Mutating a nanobody against Clostridioides difficile FliL

The target is a flagellar basal body-associated FliL family protein from Clostridioides difficile.

Target sequence: VMVLKLADEGVRYLKVSITLSYDSSYKDIEKNTPLIRDNIINCFMAKRADDFTADNLKNIKEEIKNTLNIQLGENVIQNIYFTDIVVQ

Starting nanobody, numbered sequentially along the chain: QVQLQESGGGLVQAGGSLRLSCAASGRTSSIAVVGWFRQAPGKEREFVAAIFWKNGKTYDADSVKGRFAISRDNAKNTVYLQMNSLKPEDTAVYYCAAGDKLYGYTSTRQYAYWGQGTQVTVSS

Modelled complex:
């Protein structure tokens, strides 16, 4: 579970739980967990509360997946799931 | 520190094609991503496409997928947006932007450098 301050001028927060699926043949996933977590945090903290509409969640997931795979150097991350999401 | 100059805009009939260019100069070694955004009258700037320097991968907004293609001339620090099958709703000012961060590549706030824009008008 993450609670993150969003980019809004006022104080707005995101509470989110994320699950990733990844290619099981990739052996460095645990070594890269801090990098993955940091990237996800930065992706969310760049968003504003208005970005978290139902229509836009797919786009946010795609963006997170794409940036993680670029950072990892190959197409390791397959899916992103939000198991909880609340914008306050 | 990075200057961006768009060119190639203009008036084109629906179904036509244009190629936009974005020339980068200055301290270009820090660029991680270049994106194209567009702003129609009365709307906010919207993401069109991005190309990543590290691996050359490209990503397109759903609204332009299959019609627009972003590319790069590695030797000249120039990024292109090939726009095919143009529709009147593609009418906008198109902006080139550069940033040093991978995350948030669809958000205007993640791009530090912007061109002045080039007008694309698609007539029916």
């Amino acid at each position: 579970v993450m609670v993150l301050k969003l980019a809004d001028e006022g104080v707005r927060y995101l509470k989110v739980s994320i699950t990733l699926s990844y290619d099981s043949s990739y052996k460095d996933i645990e070594k890269n967990t801090p990098l993955i977590r940091d990237n996800i945090i930065n992706c969310f903290m760049a968003k504003r509360a208005d970005d978290f509409t139902a229509d836009n969640l797919k786009n946010i997931k795609e963006e997170i997946k794409n940036t993680l795979n670029i950072q990892l150097g190959e197409n390791v991350i397959q899916n992103i799931y939000f198991t909880d999401i609340v914008v306050q | 520190q990075v200057q961006l100059q768009e060119s190639g805009g203009g008036l084109v009939q629906a179904g036509g094609s244009l190629r936009l260019s974005c020339a980068a100069s200055g301290r270009t070694s820090s660029i991680a991503v270049v994106g194209w955004f567009r702003q129609a009258p009365g709307k906010e700037r919207e993401f069109v496409a991005a190309i990543f320097w590290k691996n050359g991968k490209t990503y397109d907004a759903d609204s332009v997928k299959g019609r627009f293609a972003i590319s790069r001339d590695n030797a000249k620090n120039t990024v292109y947006l090939q726009m095919n099958s143009l529709k009147p709703e593609d009418t906008a000012v198109y902006y080139c932007a550069a940033g040093d961060k991978l995350y948030g590549y669809t958000s205007t706030r993640q791009y530090a450098y912007w061109g002045q824009g080039t007008q694309v008008t698609v007539s029916s």

All structures and binding changes here are computed, and none has been confirmed by measurement.

Candidate 1. The binder's CDR3 takes phenylalanine in place of Leu102, which touches target Ile70, and isoleucine in place of Tyr105, which lies against target Glu63, Asn66 and Thr67 and hydrogen-bonds to the first two. With both in place, predicted binding falls. No reliable pose emerges to show which mutation matters, and the starting sequence remains the working design.

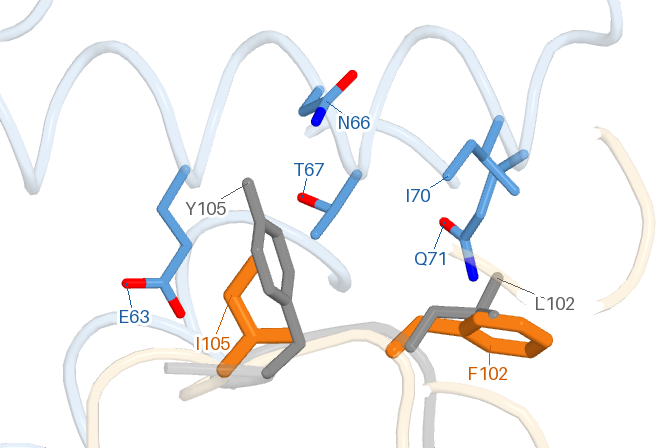
Phe102 and Ile105 near target Glu63, Asn66, Thr67, Ile70 and Gln71, with old side chains gray, new ones orange and target residues blue. Dashes in these pictures mark polar contacts in a single prediction; the text counts only contacts that most of the models share.

Candidate 2. Phenylalanine in place of Leu102, the neighbor of target Ile70, is now tested alone. The binder is predicted to stick more tightly, and this becomes the working design. The ring reaches target Gln71 as well as Ile70, probably covering more of that helix, though nearby contacts also shift. This implicates Ile105 in the previous loss.

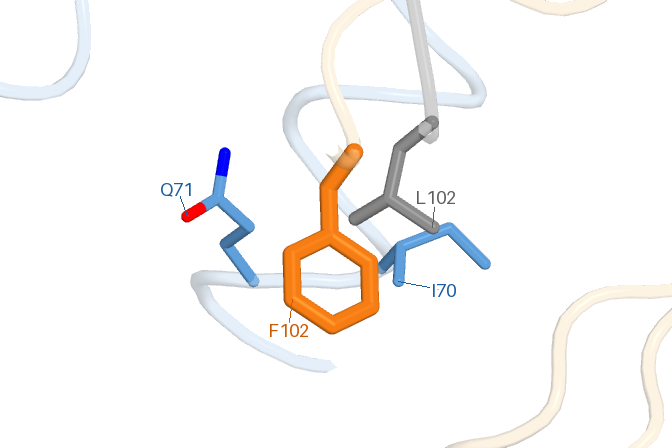
Phenylalanine in place of Leu102, beside target Ile70 and Gln71.

Candidate 3. CDR3 takes leucine in place of Gln110, which rests on target Ala46. With it included, the binder is expected to underperform the working design badly. There is no dependable pose, so contacts cannot explain the drop. Gln110 stays.

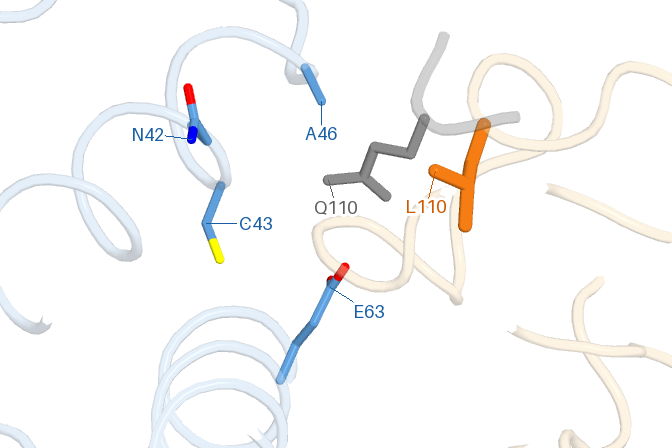
Leucine in place of Gln110, near target Asn42, Cys43, Ala46 and Glu63.

Candidate 4. Proline goes in place of Tyr105, which hydrogen-bonds to target Glu63 and Asn66, and asparagine in place of Ser107, which bonds to target Lys47 and the Ala46 backbone. The pair severely compromises predicted affinity and is dropped. No pose is trustworthy, but proline lacks both the ring and a backbone NH, and may distort the loop.

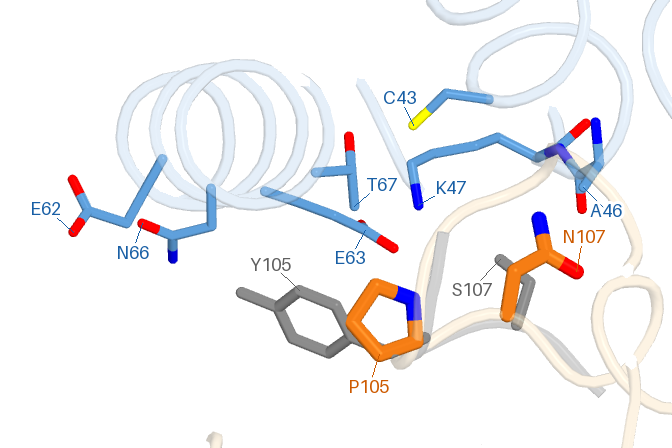
Pro105 and Asn107 laid onto the earlier pose, near target Ala46, Lys47, Glu63 and Asn66.

Candidate 5. CDR2 takes leucine in place of Lys57, which grazes target Glu74, and tryptophan in place of Tyr59, which leans on target Asn66. Computed binding falls steeply, so neither is kept. The model cannot place the binder with confidence, leaving the lost charge and the larger ring both suspect.

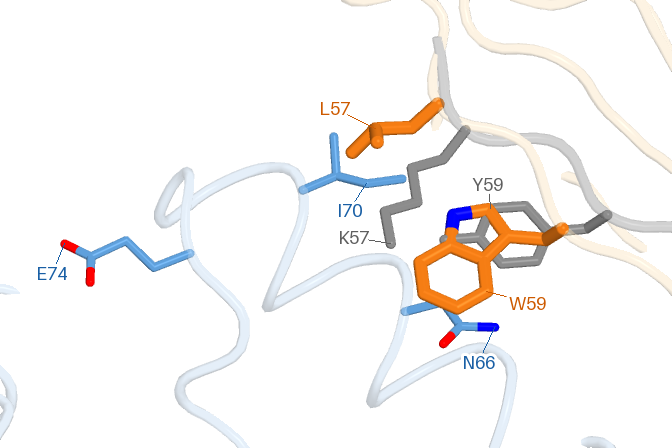
Leu57 and Trp59 near target Asn66, Ile70 and Glu74.

Candidate 6. CDR3 takes serine in place of Gly99, which has no steady contact, serine in place of Thr106, which hydrogen-bonds to target Lys47 and Glu63, and leucine in place of Gln110, beside target Ala46. Together they make the binder stick more tightly in the prediction, and all enter the working design.

Ser106 keeps the hydrogen bonds, Leu110 meets Ala46, and Ser99 stays off the target. The binder's framework Glu44 gains a salt bridge with target Arg48. Since Leu110 alone fared badly, its effect appears to depend on one or both serines.

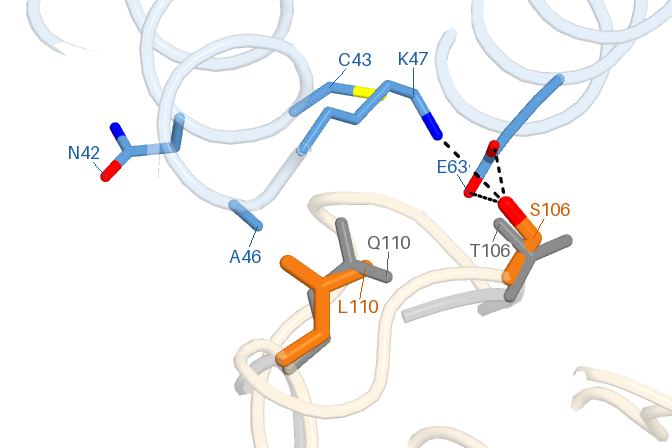
Ser106 and Leu110 near target Ala46, Lys47 and Glu63.

Candidate 7. Glutamine goes in place of CDR2 Asn55, which just brushes target Ile70, and aspartate in place of CDR3 Ala112, which has no steady contact. With these included, the binder is expected to outbind the working design, and both carry forward. Gln55 and the binder's Lys57 now lie against Ile70, and its Phe52 reaches target Thr67. Glutamine's extra length may help, though Asp112 could contribute without touching the target.

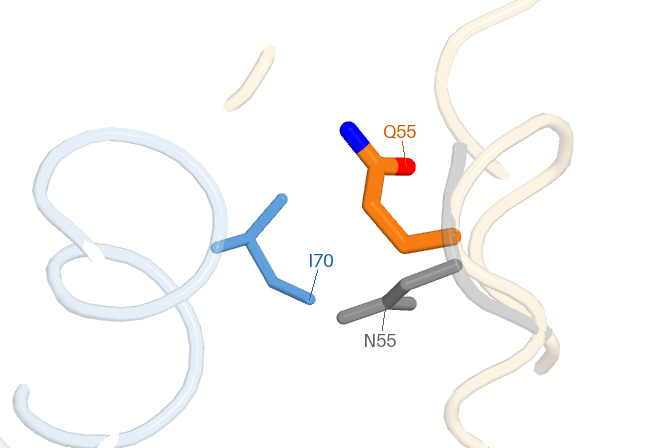
Glutamine in place of Asn55, beside target Ile70.

Candidate 8. Tyrosine goes in place of Phe52, which covers target Thr67 and Ile70, asparagine in place of Tyr105, bonded to target Glu63 and Asn66, and leucine in place of Ser107, bonded to target Lys47. These mutations sharply compromise predicted affinity and are discarded. With no reliable pose, the cause is unresolved, although leucine cannot supply serine's side-chain hydrogen bond.

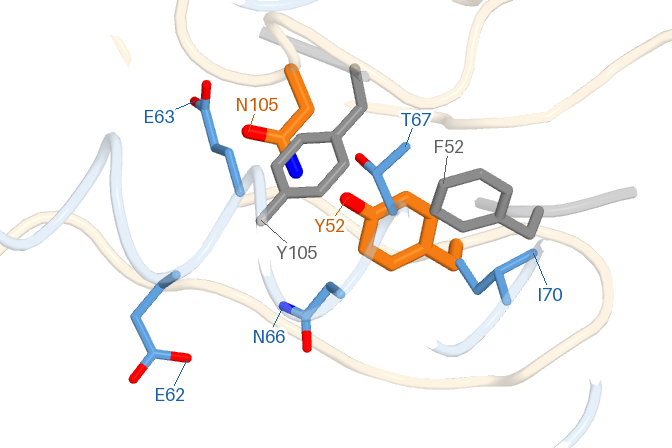
Tyr52 and Asn105 near target Glu63, Asn66, Thr67 and Ile70.

Candidate 9. The binder takes isoleucine in place of Tyr59, which contacts target Asn66, and arginine in place of Ser107, which contacts target Ala46 and Lys47. Predicted binding falls, and the working design stands. Ile59 hardly reaches Asn66, while Arg107 trades serine's contacts for a salt bridge with target Asp51. That bridge apparently does not repay the combined losses.

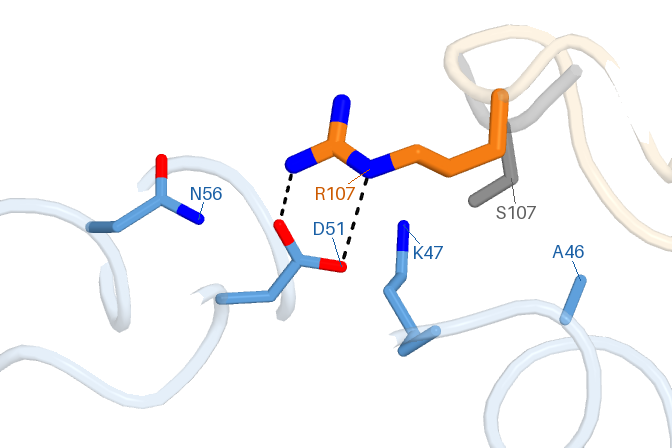
Arginine in place of Ser107, near target Ala46, Lys47, Asp51 and Asn56.

Candidate 10. The same sites take arginine in place of Tyr59, beside target Asn66, and histidine in place of Ser107, beside target Ala46 and Lys47. The modelled binder sticks far less tightly, and both are dropped. Arg59 keeps the Asn66 contact, but His107 only skims target Ala46 and Asp51. Neither it nor the binder's Ser106 bonds to Lys47, suggesting that bulk here unsettles the neighboring residue too.

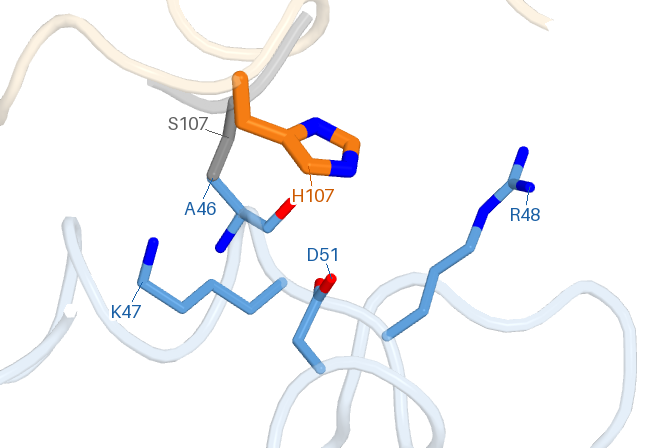
Histidine in place of Ser107, near target Ala46, Lys47, Arg48 and Asp51.

Candidate 11. Glutamine goes in place of Ser107, bonded to target Lys47, and tyrosine in place of CDR3 Arg109, which lies along target Ala7 and Ala46 and hydrogen-bonds to the Ala7 backbone. The binder is expected to trail the working design by a wide margin, so neither stays. No credible pose is available to separate their effects.

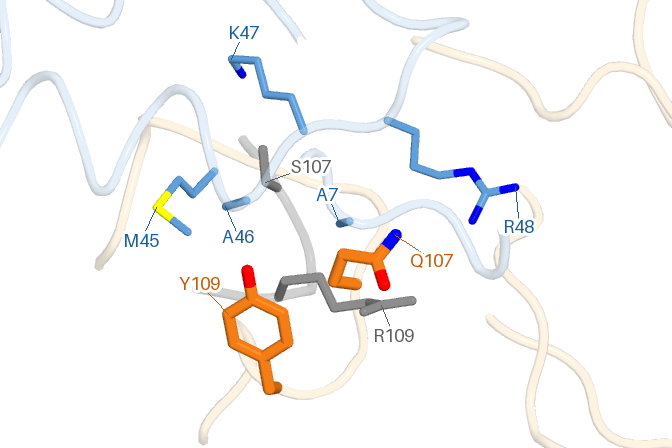
Gln107 and Tyr109 near target Ala7, Ala46, Lys47 and Arg48.

Candidate 12. Serine goes in place of CDR3 Tyr103, which hydrogen-bonds to target Asp38 and rests on Asn39 and Asn42, and tyrosine in place of Ser107, bonded to target Lys47. The pair greatly compromises computed affinity and is set aside. Ser103 bonds to the Asn39 backbone but seems too short for Asp38. Tyr107 reaches target Asp51 and Asn56 and touches Lys47, yet the hydrogen bonds to Lys47 disappear.

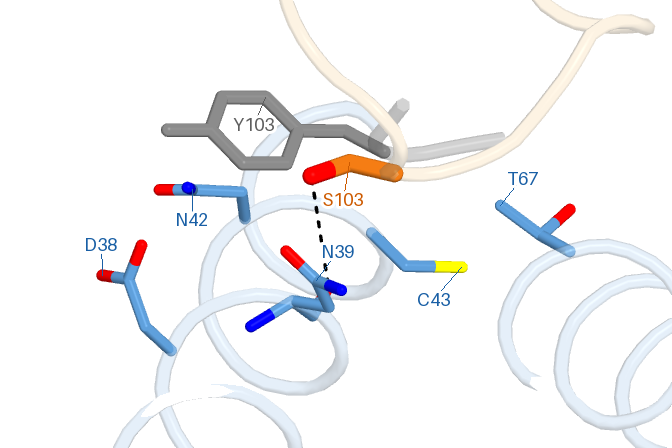
Serine in place of Tyr103, near target Asp38, Asn39 and Asn42.

Candidate 13. Glycine goes in place of Tyr59, beside target Asn66, and serine in place of CDR3 Gly104, which lightly touches target Glu63 and Thr67. Predicted binding falls a long way, and neither is retained. Gly59 offers Asn66 little surface. Ser104 meets target Cys43 and bonds to Lys47, but the binder's Tyr103 loses Asp38, and its Ser107 and Arg109 lose Ala46. A side chain at 104 may displace the loop.

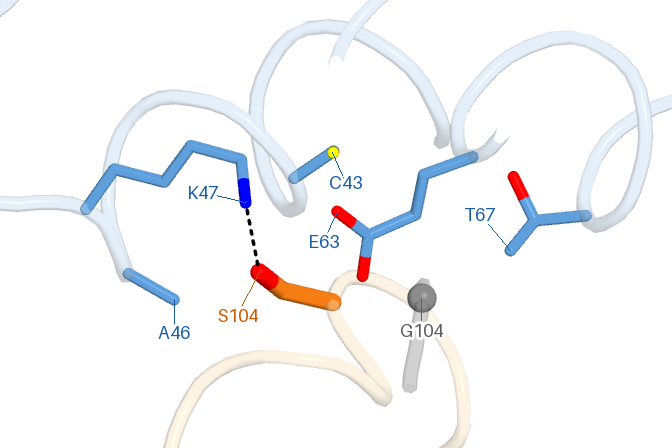
Serine in place of Gly104, near target Cys43, Lys47, Glu63 and Thr67.

Candidate 14. The only mutation is serine in place of Leu110, which sits against target Ala46. The binder is predicted to stick less tightly, so leucine stays. Ser110 scarcely reaches Ala46, suggesting that in this version of the loop a larger nonpolar side chain better suits alanine's methyl group.

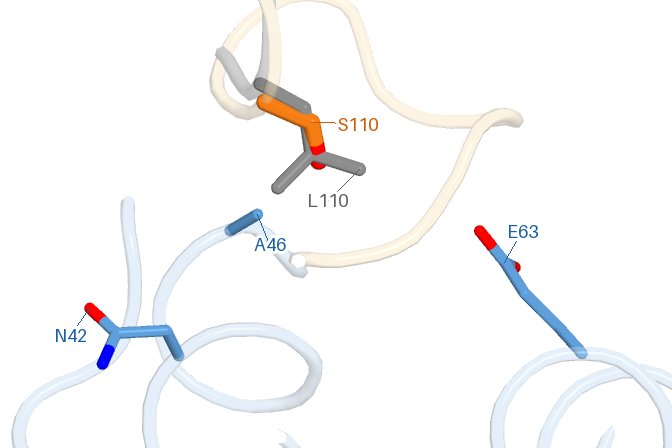
Serine in place of Leu110, near target Asn42, Ala46 and Glu63.

Candidate 15. Histidine goes in place of Tyr105, which contacts target Glu63 and hydrogen-bonds to Asn66. With it included, the binder is expected to underperform the working design heavily, and tyrosine is kept. His105 preserves the packing and backbone bond with Glu63 but loses Asn66. The reach of tyrosine's hydroxyl probably matters, consistent with the earlier replacements here.

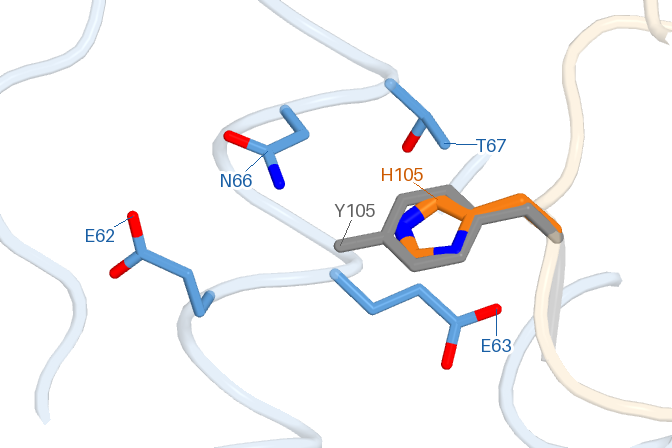
Histidine in place of Tyr105, near target Glu62, Glu63, Asn66 and Thr67.

Candidate 16. Valine goes in place of Arg109, which spans target Ala7 and Ala46. The mutation strongly compromises predicted affinity and is not kept. Val109 makes only glancing contact with either alanine and loses the bond to the Ala7 backbone. Arginine likely suits the site by pairing a long, flexible stem with a hydrogen-bonding tip.

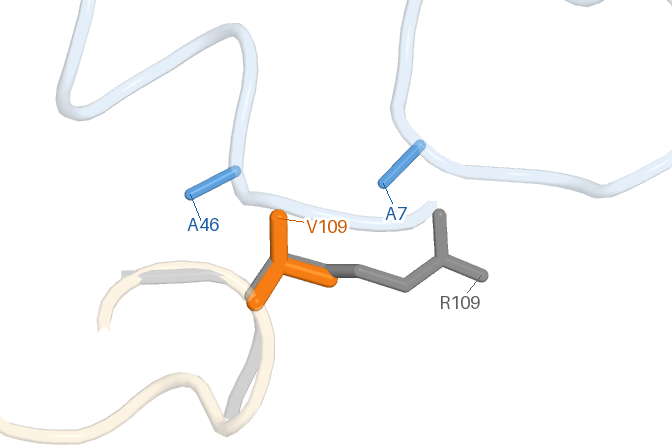
Valine in place of Arg109, near target Ala7 and Ala46.

Candidate 17. Tyrosine goes in place of Gly104, which passes close to target Glu63 and Thr67. Computed binding falls sharply, and glycine stays. No dependable pose results, but the loop may need glycine's small size or backbone freedom here.

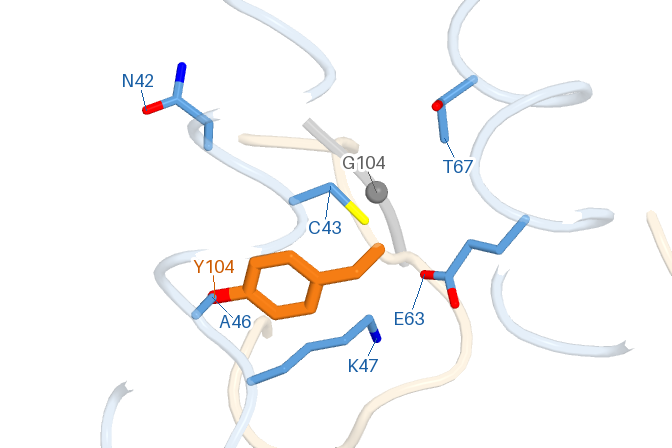
Tyrosine in place of Gly104, near target Cys43, Lys47, Glu63 and Thr67.

Candidate 18. Asparagine goes in place of Phe102, which covers target Ile70 and Gln71, glutamine in place of Tyr103, bonded to target Asp38, and histidine in place of Gly104, near target Glu63. The binder is predicted to stick much less tightly, and all are dropped.

Asn102 bonds to Gln71, Gln103 bonds to target Asp38, Asn42 and Thr67, and His104 touches target Cys43 and Glu63. These gains apparently cannot offset losing the aromatic cover on Ile70 and the contacts of binder Ser107 and Arg109 with target Ala46.

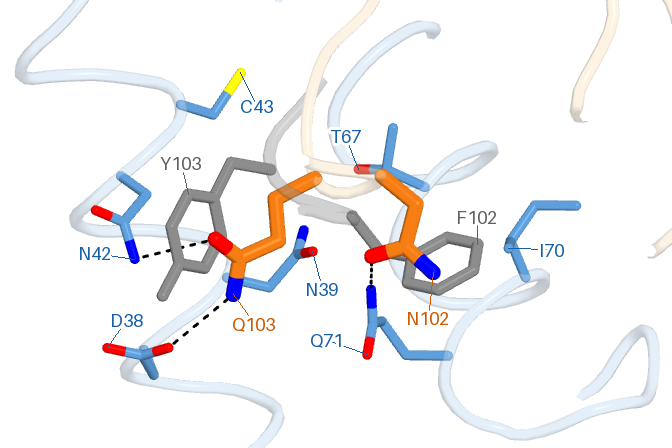
Asn102 and Gln103 near target Asp38, Asn42, Thr67, Ile70 and Gln71.

The best design is candidate 7, carrying Gln55, Ser99, Phe102, Ser106, Leu110 and Asp112. Its predicted binding is far better than the starting nanobody's, with moderate confidence in the modelled interface.

Final sequence: QVQLQESGGGLVQAGGSLRLSCAASGRTSSIAVVGWFRQAPGKEREFVAAIFWKQGKTYDADSVKGRFAISRDNAKNTVYLQMNSLKPEDTAVYYCAASDKFYGYSSTRLYDYWGQGTQVTVSS

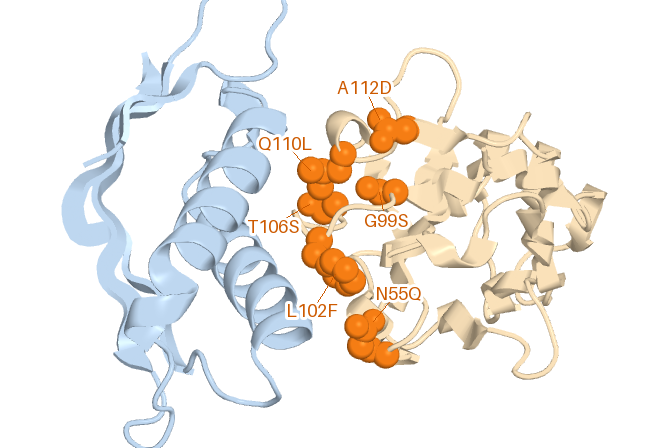
The final complex, with the target pale blue, the binder pale orange and side chains that differ from the start as orange spheres.

The predictions favor a binder that covers target Ile70 with an aromatic ring at 102, supported by CDR2 Phe52, Gln55 and Lys57, while Tyr59 rests on target Asn66. In CDR3 they favor glycine at 104, tyrosine at 105 to span target Glu63 and Asn66, and small hydroxyl side chains at 106 and 107 to bond with target Lys47. Arg109 suits target Ala7 and Ala46, and Leu110 suits Ala46 when Ser99 and Ser106 accompany it. Binder Tyr103 reaches target Asp38, and framework Glu44 pairs with target Arg48.

The predictions discourage adding a side chain at 104, shortening 105 or 109, and trading away the rings at 59, 102 and 103. Every larger residue at 107 also accompanies a predicted loss, although 59, 103 and 107 are never mutated alone. New hydrogen bonds or salt bridges appear to offer little when they come at the cost of existing contacts around target Ala46, Lys47 and Ile70.